# Fitting an antibody Fv to a HicB-like antitoxin

A phenylalanine on one of the target's strands was the landmark of this site, with a helix and a glutamate-bearing loop nearby. The target was a bacterial HicB-like antitoxin domain-containing protein, and the binder an antibody Fv. Every structure and binding effect described here came from prediction, with nothing measured.

Target sequence: MLYPAYVHIGDDQHAHGVTIPDFPGCFSAADEWEDLPHMIQEAAEVYFEGEDMPVPAPTPLEQLAANPEYQGGVWLLVDIDLSKLKVKAKRVNITMSENLLHEIDRYAEQYHMTRSGLLAQAADQYIHRKQSA

Starting design: VH: QVQLVQSGAEVKKPGASVKVSCKASGYTFRYSAINWVRQAPGQGLEWMGLIILFFGFTNYAQKLQGRVTMTTDTSTSTAYMELRSLRSDDTAVYYCARGKGPRGLEYWGQGTLVTVSS VL: DIQMTQSPSSLSASVGDRVTITCKASQNTLGYSGWYQQKPGKAPKRLIYSVSNLDSGVPSRFSGSGSGTEFTLTISNLQPEDFATYYCQQLYSTKFTFGQGTKLEIK

Backbone model:
Amino acid sequence: MLYPAYVHIGDDQHAHGVTIPDFPGCFSAADEWEDLPHMIQEAAEVYFEGEDMPVPAPTPLEQLAANPEYQGGVWLLVDIDLSKLKVKAKRVNITMSENLLHEIDRYAEQYHMTRSGLLAQAADQYIHRKQSA
Amino acid sequence: QVQLVQSGAEVKKPGASVKVSCKASGYTFRYSAINWVRQAPGQGLEWMGLIILFFGFTNYAQKLQGRVTMTTDTSTSTAYMELRSLRSDDTAVYYCARGKGPRGLEYWGQGTLVTVSS
Amino acid sequence: DIQMTQSPSSLSASVGDRVTITCKASQNTLGYSGWYQQKPGKAPKRLIYSVSNLDSGVPSRFSGSGSGTEFTLTISNLQPEDFATYYCQQLYSTKFTFGQGTKLEIK
């Protein structure tokens, strides 16, 4: 899955430093550009190792790029293999209308997602949307 | 398993600098962040900044920009926090702390009292 | 930076009481919030991480809840050892921010 990564470009004395906005407190770095995708994947795997929470969905790059707190670096889209992240899911029972569930299942099938994956992503996006109150 | 051991208490005059050390043992993940948090007498916790132990990336609290420098010695797994141009209101206990991002700050050093007095 | 407003700043209660401490953040923190207990002369101790997960060894009378910008710590059936100062904490991007603290004292 593609995630925005914010890269502070290094030089002869400094590694390329990376933050992943959707993974707060997740840091990676590499001395060489060619190593950076591997180092980012490793950092994500360690970040989620033994965690009991779902992996956050990626935030649209347009939204992140508009944030003035990101300065002095460049944006990169990185493919993170989520199947290698150690995430514990909790089983819950929910009730919803049959029509809505059918729409959820059709959408999930179209985009190669699970029912629970789609619901978790949708809930995460709704919870973290900007609110006026 | 993870332990953070800090350097001892210091007494400084206004205008001086102080450098506090934090030795990490146990787990030494390359991208581990050491956070520095201070607490003035009778006051709350104030986050000062962080450093990534093995490659020196830093992010400082805006209030302290220009006065604080954080460094590491990767060969000893030690982080350092240096605060310059000390003032009396820098009197505080300085903590190093570490955690895995989703879990906040799980491991704390014992604290280092820095007293700034004339 | 995220601004944190923790309330109340102090609270008097008796053993056996139920108390609630509230923390409001200036921005949505994606659920990376926690609660810390501090006793005099000691480093803070993590109680709750990721809104509602109890740290190992924390009694079940402690609970956390909330979402978006508002988070609460509830302590039911207060015990003598629970009288301490409590801090909320938020993680946003790479920065931690603490609430100003709530001193919980025995009445």

H: and L: mark the binder's heavy and light chains, and residues without a prefix belong to the target. Numbering runs sequentially along each chain, without an antibody scheme. A script chose the edits, and each step was compared with the current lead, initially the starting design.

## Step 1

H:phenylalanine 29 to valine, H:lysine 100 to serine, L:tyrosine 32 to arginine and L:serine 93 to arginine together computed as negative for binding. The variant had no reliable pose, so only the old contacts could be read. H:Phe29 had rested on Val46, L:Tyr32 on Pro24 and Met53, and L:Ser93 had made a backbone hydrogen bond with Gly25. H:Lys100 in CDR-H3 had paired with Glu51 and bonded to the Val46 and Glu49 backbone. Serine lacks that reach and charge, though any of the edits could have contributed.

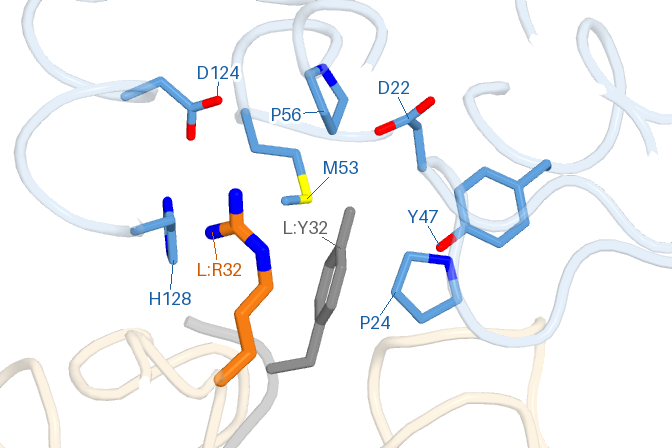
L:tyrosine 32 to arginine near Pro24, Tyr47 and Met53, with the old side chain gray, the new one orange and target residues blue. The close-ups each come from a single predicted structure, whose polar contacts are dashed; the discussion ignores those that don't recur across predictions.

## Step 2

Engineered into the current lead, H:tyrosine 31 to tryptophan preserved predicted binding and was not kept. The larger CDR-H1 ring still covered Ser28, Met39 and Ala43, but traded Phe27 for Ala29, while H:Phe57 picked up Thr19. There appeared to be room for an indole, with no net benefit here.

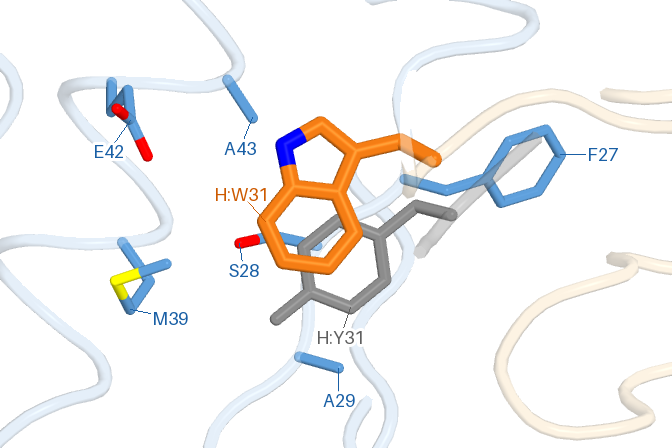
H:tyrosine 31 to tryptophan among Phe27, Ser28, Ala29, Met39 and Ala43.

## Step 3

With H:tyrosine 27 to tryptophan, H:phenylalanine 55 to isoleucine, H:proline 102 to valine and H:arginine 103 to glutamine, the design likely ranked far below the current lead as a binder. No dependable pose emerged. H:Tyr27 had lacked a steady contact, H:Phe55 had lain on Ala29, and H:Pro102 on Tyr47, Glu51 and Met53. Glutamine could not reproduce the salt bridge from H:Arg103 to Glu51, one plausible cost among several.

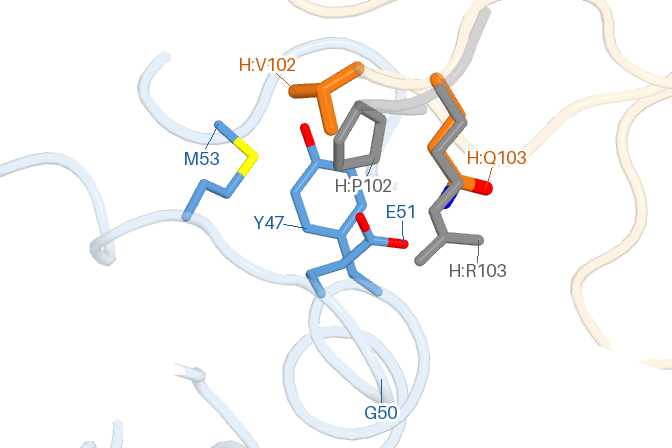
H:proline 102 to valine and H:arginine 103 to glutamine beside Tyr47, Gly50, Glu51 and Met53.

## Step 4

H:isoleucine 52 to leucine computed as positive for binding, and the variant became the current lead. Both isomers packed from CDR-H2 against Phe27, so the contacts alone did not explain the gain. Leucine branches one carbon farther from the backbone, which may have seated it better against the ring.

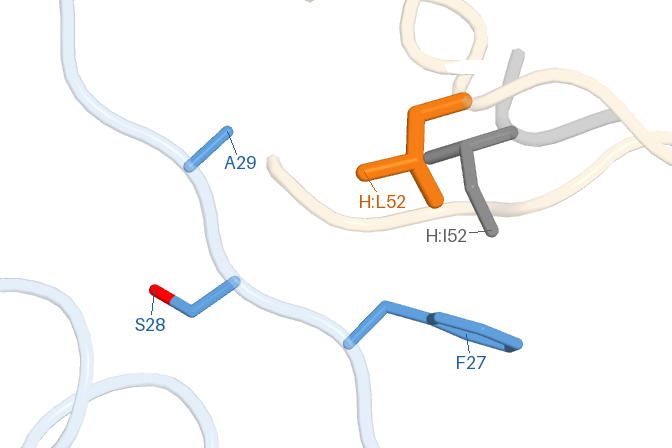
H:isoleucine 52 to leucine next to Phe27, Ser28 and Ala29.

## Step 5

Introduced together, H:tyrosine 31 to tryptophan and H:phenylalanine 55 to tyrosine tightened predicted binding, and both were carried forward. H:Trp31 gave up the tyrosine's hydrogen bonds to Glu42 and the Met39 backbone but spread onto Ala29 and Val46. H:Tyr55 kept Ala29 and left Ala15, and L:Tyr32 lost a hydrogen bond to Tyr47. Broader nonpolar packing may have outweighed the lost bonds. Tryptophan alone had been neutral, but before H:Leu52 arrived, so neither edit could take the credit.

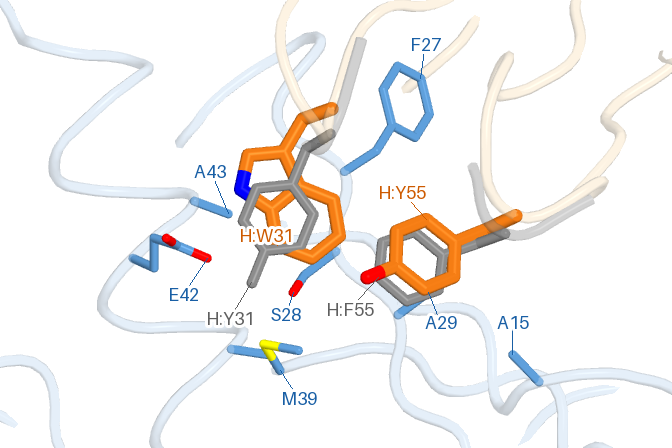
H:tyrosine 31 to tryptophan and H:phenylalanine 55 to tyrosine around Ala15, Ala29, Met39 and Ala43.

## Step 6

With H:tryptophan 31 to histidine and H:tyrosine 55 to phenylalanine, predicted binding fell below that of the current lead. Histidine hydrogen-bonded to Glu42 but no longer reached Ala29 or Val46. H:Phe55 added Ala15 and Met39, and H:Lys100 settled on Val46. These additions evidently did not make up for the smaller ring, the missing hydroxyl, or both.

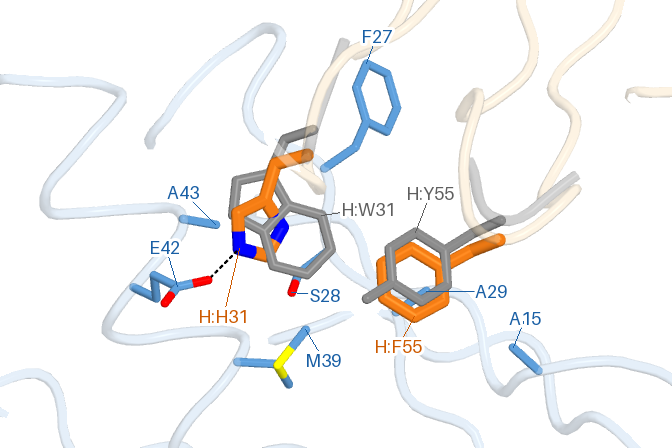
H:tryptophan 31 to histidine and H:tyrosine 55 to phenylalanine near Ala15, Ala29, Met39 and Glu42.

## Step 7

The computed effect of H:lysine 100 to histidine with H:proline 102 to phenylalanine was negative for binding. The lysine had bonded to the backbone of Val46, Tyr47 and Glu49 and formed a salt bridge with Glu51, whereas histidine merely leaned on Val46. Phenylalanine kept the proline's partners, but H:Arg103 lost its bond to the Gly50 backbone. Carbonyls at the end of a helix suit a long cationic side chain, so losing the lysine seemed the likelier cause.

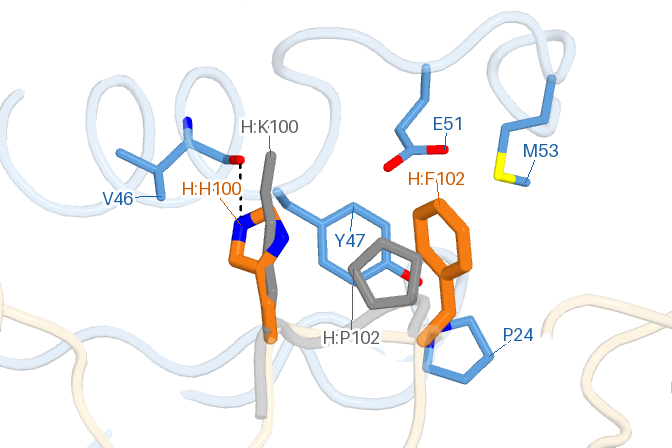
H:lysine 100 to histidine and H:proline 102 to phenylalanine facing Val46, Tyr47, Glu51 and Met53.

## Step 8

Placed alone in the current lead, H:proline 102 to arginine loosened binding in the model. Arginine retained the old packing, added Phe48 and formed its own salt bridge with Glu51. However, H:Lys100 lost both its bridge to Glu51 and its packing on Tyr47. With cations already on either side, the new charge apparently competed for the same carboxylate.

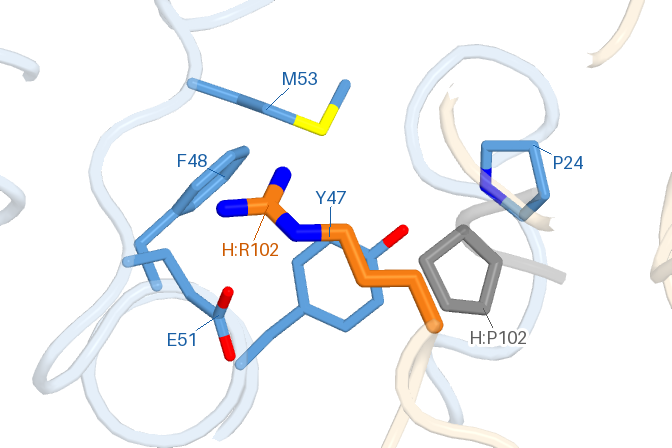
H:proline 102 to arginine among Tyr47, Phe48, Glu51 and Met53.

## Step 9

With H:tyrosine 55 to glutamate and L:leucine 91 to tyrosine, the design likely ranked far below the current lead. Its pose was too uncertain to interpret. The first edit replaced a ring on Ala29 with a charge, and the second enlarged a CDR-L3 side chain resting on Pro24. Either burying a carboxylate or crowding that loop could have been responsible.

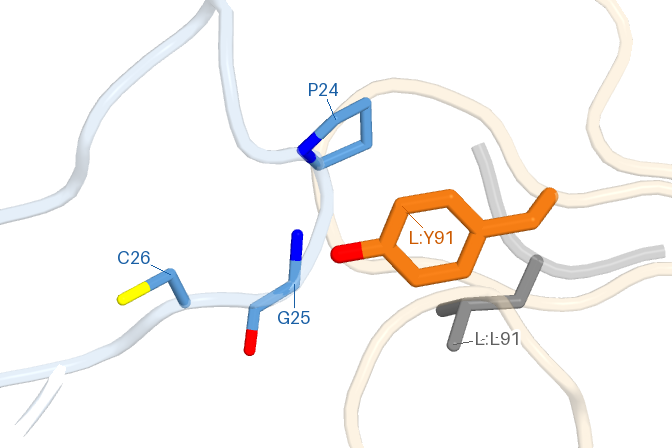
L:leucine 91 to tyrosine beside Pro24, Gly25 and Cys26.

## Step 10

H:phenylalanine 57 to proline plus H:arginine 103 to leucine computed as strongly negative for binding, and the model could not place the Fv with confidence. H:Phe57 had covered His8, Gly17, Thr19 and Phe27 on the strands, while H:Arg103 had held Gly50 and Glu51. Proline could not span that surface, nor could leucine pair with an acid, so both ends of the interface probably suffered.

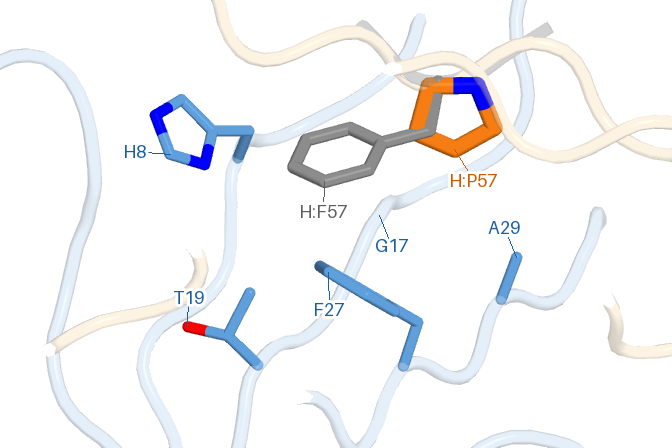
H:phenylalanine 57 to proline over His8, Gly17, Thr19 and Phe27.

## Step 11

Built into the current lead, L:tyrosine 92 to lysine left predicted binding about the same and was not retained. The tyrosine had no consistent partner, and lysine only grazed Pro24. Elsewhere H:Tyr27 met Met113. Position L:92 seemed too peripheral for this change of chemistry to matter.

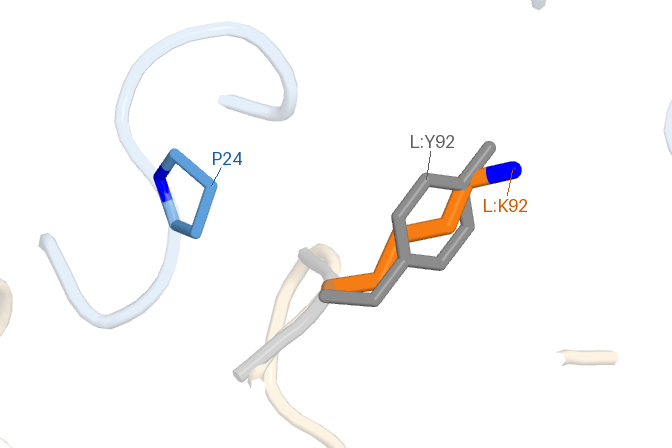
L:tyrosine 92 to lysine near Pro24.

## Step 12

Carrying H:leucine 52 to serine, H:lysine 100 to asparagine, L:leucine 30 to tyrosine and L:serine 93 to phenylalanine, the design was expected to bind far more weakly than the current lead. It yielded no trustworthy pose. L:Leu30 had made no stable contact, while L:Ser93 had bonded to Gly25 and Tyr70. Shrinking the leucine on Phe27 and neutralizing the lysine at Glu51 were both plausible causes, but could not be separated from the rest.

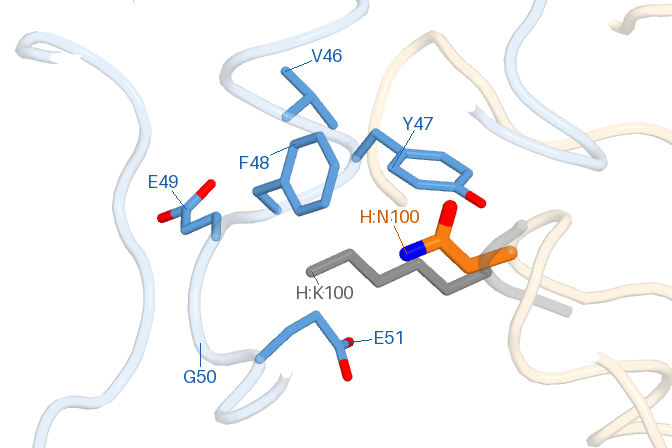
H:lysine 100 to asparagine beside Val46, Tyr47, Glu49 and Glu51.

## Step 13

H:glycine 101 to threonine computed as favorable for binding and entered the current lead. Glycine had only brushed Pro24, Gly25 and Tyr47, whereas threonine packed on Gly25. H:Arg30 and H:Trp31 engaged Glu42, and H:Asn59 reached Phe27, although contacts with Thr19 and Tyr70 were lost. A small side chain may have filled the space over the target's glycine while also steadying CDR-H3.

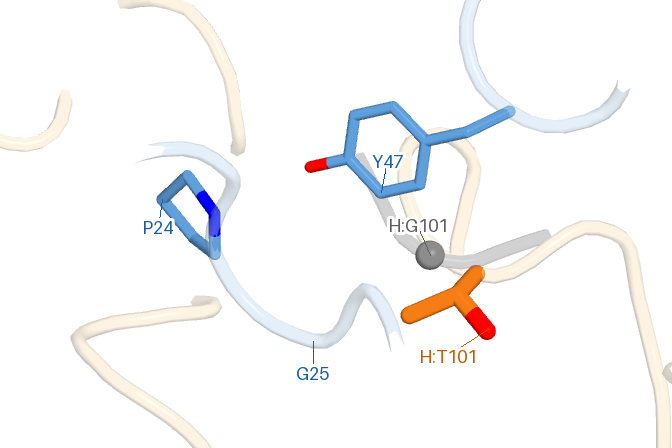
H:glycine 101 to threonine against Pro24, Gly25 and Tyr47.

## Step 14

Engineered into the current lead, the reversal of H:leucine 52 to isoleucine sharply loosened predicted binding. Isoleucine still touched Phe27, and L:Tyr32 regained its bond to Tyr47, but H:Arg30 and H:Trp31 lost their Glu42 contacts and H:Phe57 left His8. Together with step 4, this suggested that the branching at H:52 influenced how the surrounding loops sat on the target.

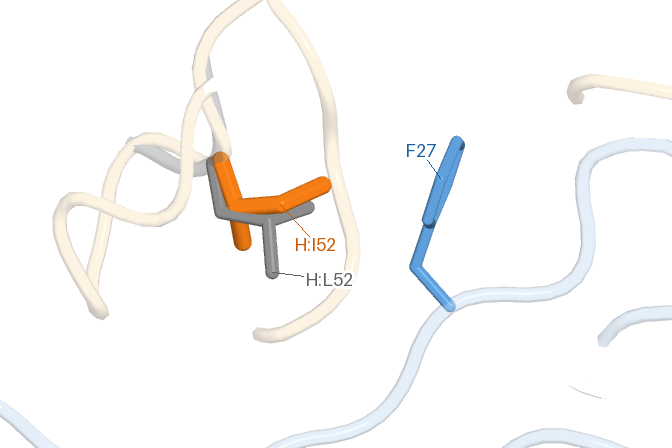
H:leucine 52 to isoleucine against Phe27.

## Step 15

With H:tyrosine 55 to valine, the design likely ranked far below the current lead as a binder. Valine kept Ala29 and added Gly17, but the pose shifted. H:Arg30 came away from Met39 and Glu42, and H:Trp31 lost its Glu42 hydrogen bond, though L:Ser93 recovered Tyr70. The aromatic ring had perhaps acted as a spacer that a short side chain could not replace.

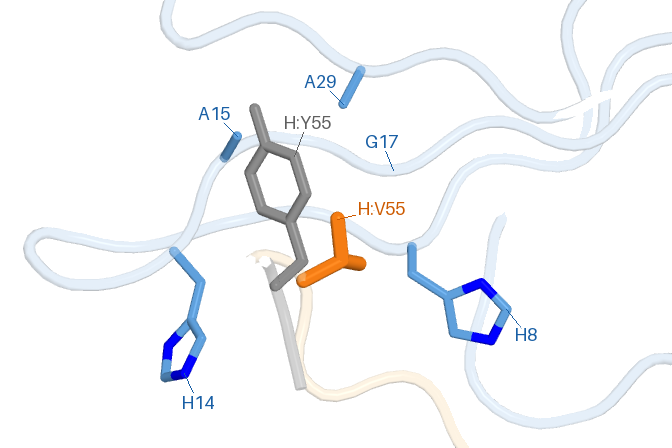
H:tyrosine 55 to valine near Ala15, Gly17 and Ala29.

## Step 16

H:phenylalanine 29 to tyrosine, H:leucine 50 to isoleucine, H:proline 102 to valine and L:threonine 94 to aspartate jointly computed as positive for binding, and all entered the current lead. H:Tyr29 stayed on Val46 and H:Ile50 on Phe27, while H:Val102 added Met53 to Tyr47 and Glu51. L:Asp94 kept Phe27, reached Thr19 and bonded to the Gly25 backbone as L:Ser93 let go. H:Phe57 regained Thr19, and L:Leu91 gained Gly25. No edit was isolated, although the valine's presence here suggested that it had not by itself caused the drop in step 3.

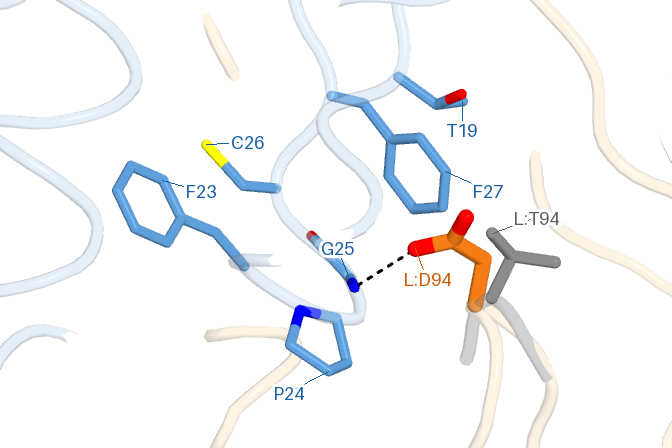
L:threonine 94 to aspartate among Thr19, Gly25 and Phe27.

## Step 17

Added to the current lead, H:phenylalanine 57 to tryptophan and L:leucine 91 to valine greatly weakened predicted binding. Tryptophan touched the same strand residues as phenylalanine, while valine kept Pro24 but lost Gly25. L:Asp94 also lost its bond to the Gly25 backbone, which H:Thr101 now engaged. These modest changes did not explain so large a fall.

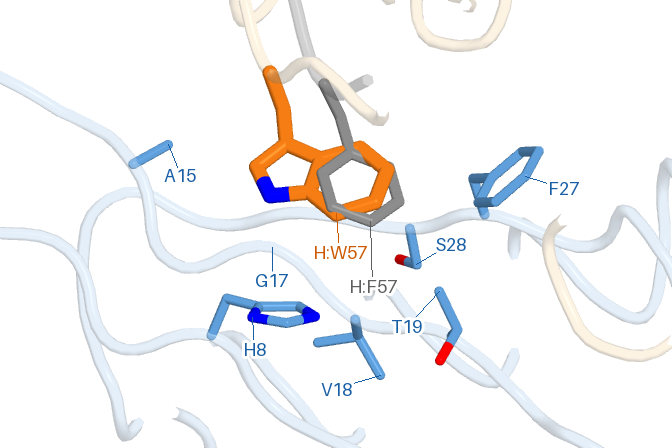
H:phenylalanine 57 to tryptophan over His8, Gly17, Thr19 and Phe27.

## What this target wanted from a binder

The best design came from step 16. It had a confidently modelled interface and was predicted to bind far better than the start. It carried H:Tyr29, H:Trp31, H:Ile50, H:Leu52, H:Tyr55, H:Thr101, H:Val102 and L:Asp94.

Final design: VH: QVQLVQSGAEVKKPGASVKVSCKASGYTYRWSAINWVRQAPGQGLEWMGIILLFYGFTNYAQKLQGRVTMTTDTSTSTAYMELRSLRSDDTAVYYCARGKTVRGLEYWGQGTLVTVSS VL: DIQMTQSPSSLSASVGDRVTITCKASQNTLGYSGWYQQKPGKAPKRLIYSVSNLDSGVPSRFSGSGSGTEFTLTISNLQPEDFATYYCQQLYSDKFTFGQGTKLEIK

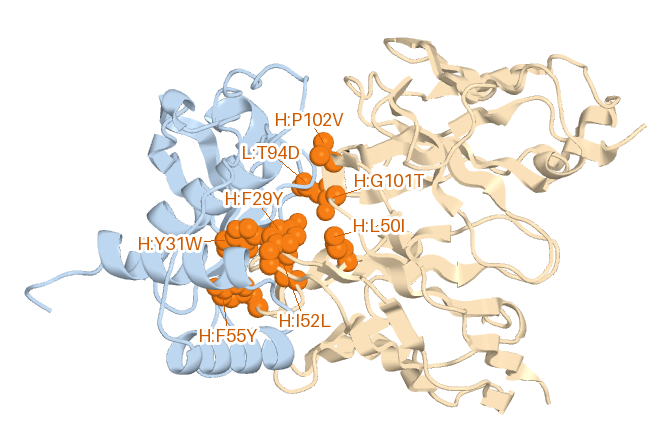
The final complex, with the target pale blue, the binder pale orange and the side chains that differ from the start as orange spheres.

Around Phe27 and the strands, the predictions favored closely fitted nonpolar packing. The clearest preferences were leucine over isoleucine at H:52 and an aromatic ring over valine at H:55, against Ala29. Tryptophan at H:31, in combination with H:Tyr55, spanned the strand and the helix at Met39, Ala43 and Val46. H:Phe57 and L:Leu91 looked best left alone, although they were changed only alongside other edits.

At the end of the helix and the Glu51 loop, the predictions favored keeping H:Lys100 and H:Arg103, long cations that reached both the acid and nearby backbone. Between them belonged compact, uncharged residues: threonine at H:101 over Gly25, and proline or valine at H:102 against Tyr47 and Met53.

The models argued against another cation at H:102, short branched side chains at H:52 or H:55, and combinations that removed either CDR-H3 charge. A new contact was no guarantee of better predicted binding when it displaced an existing one.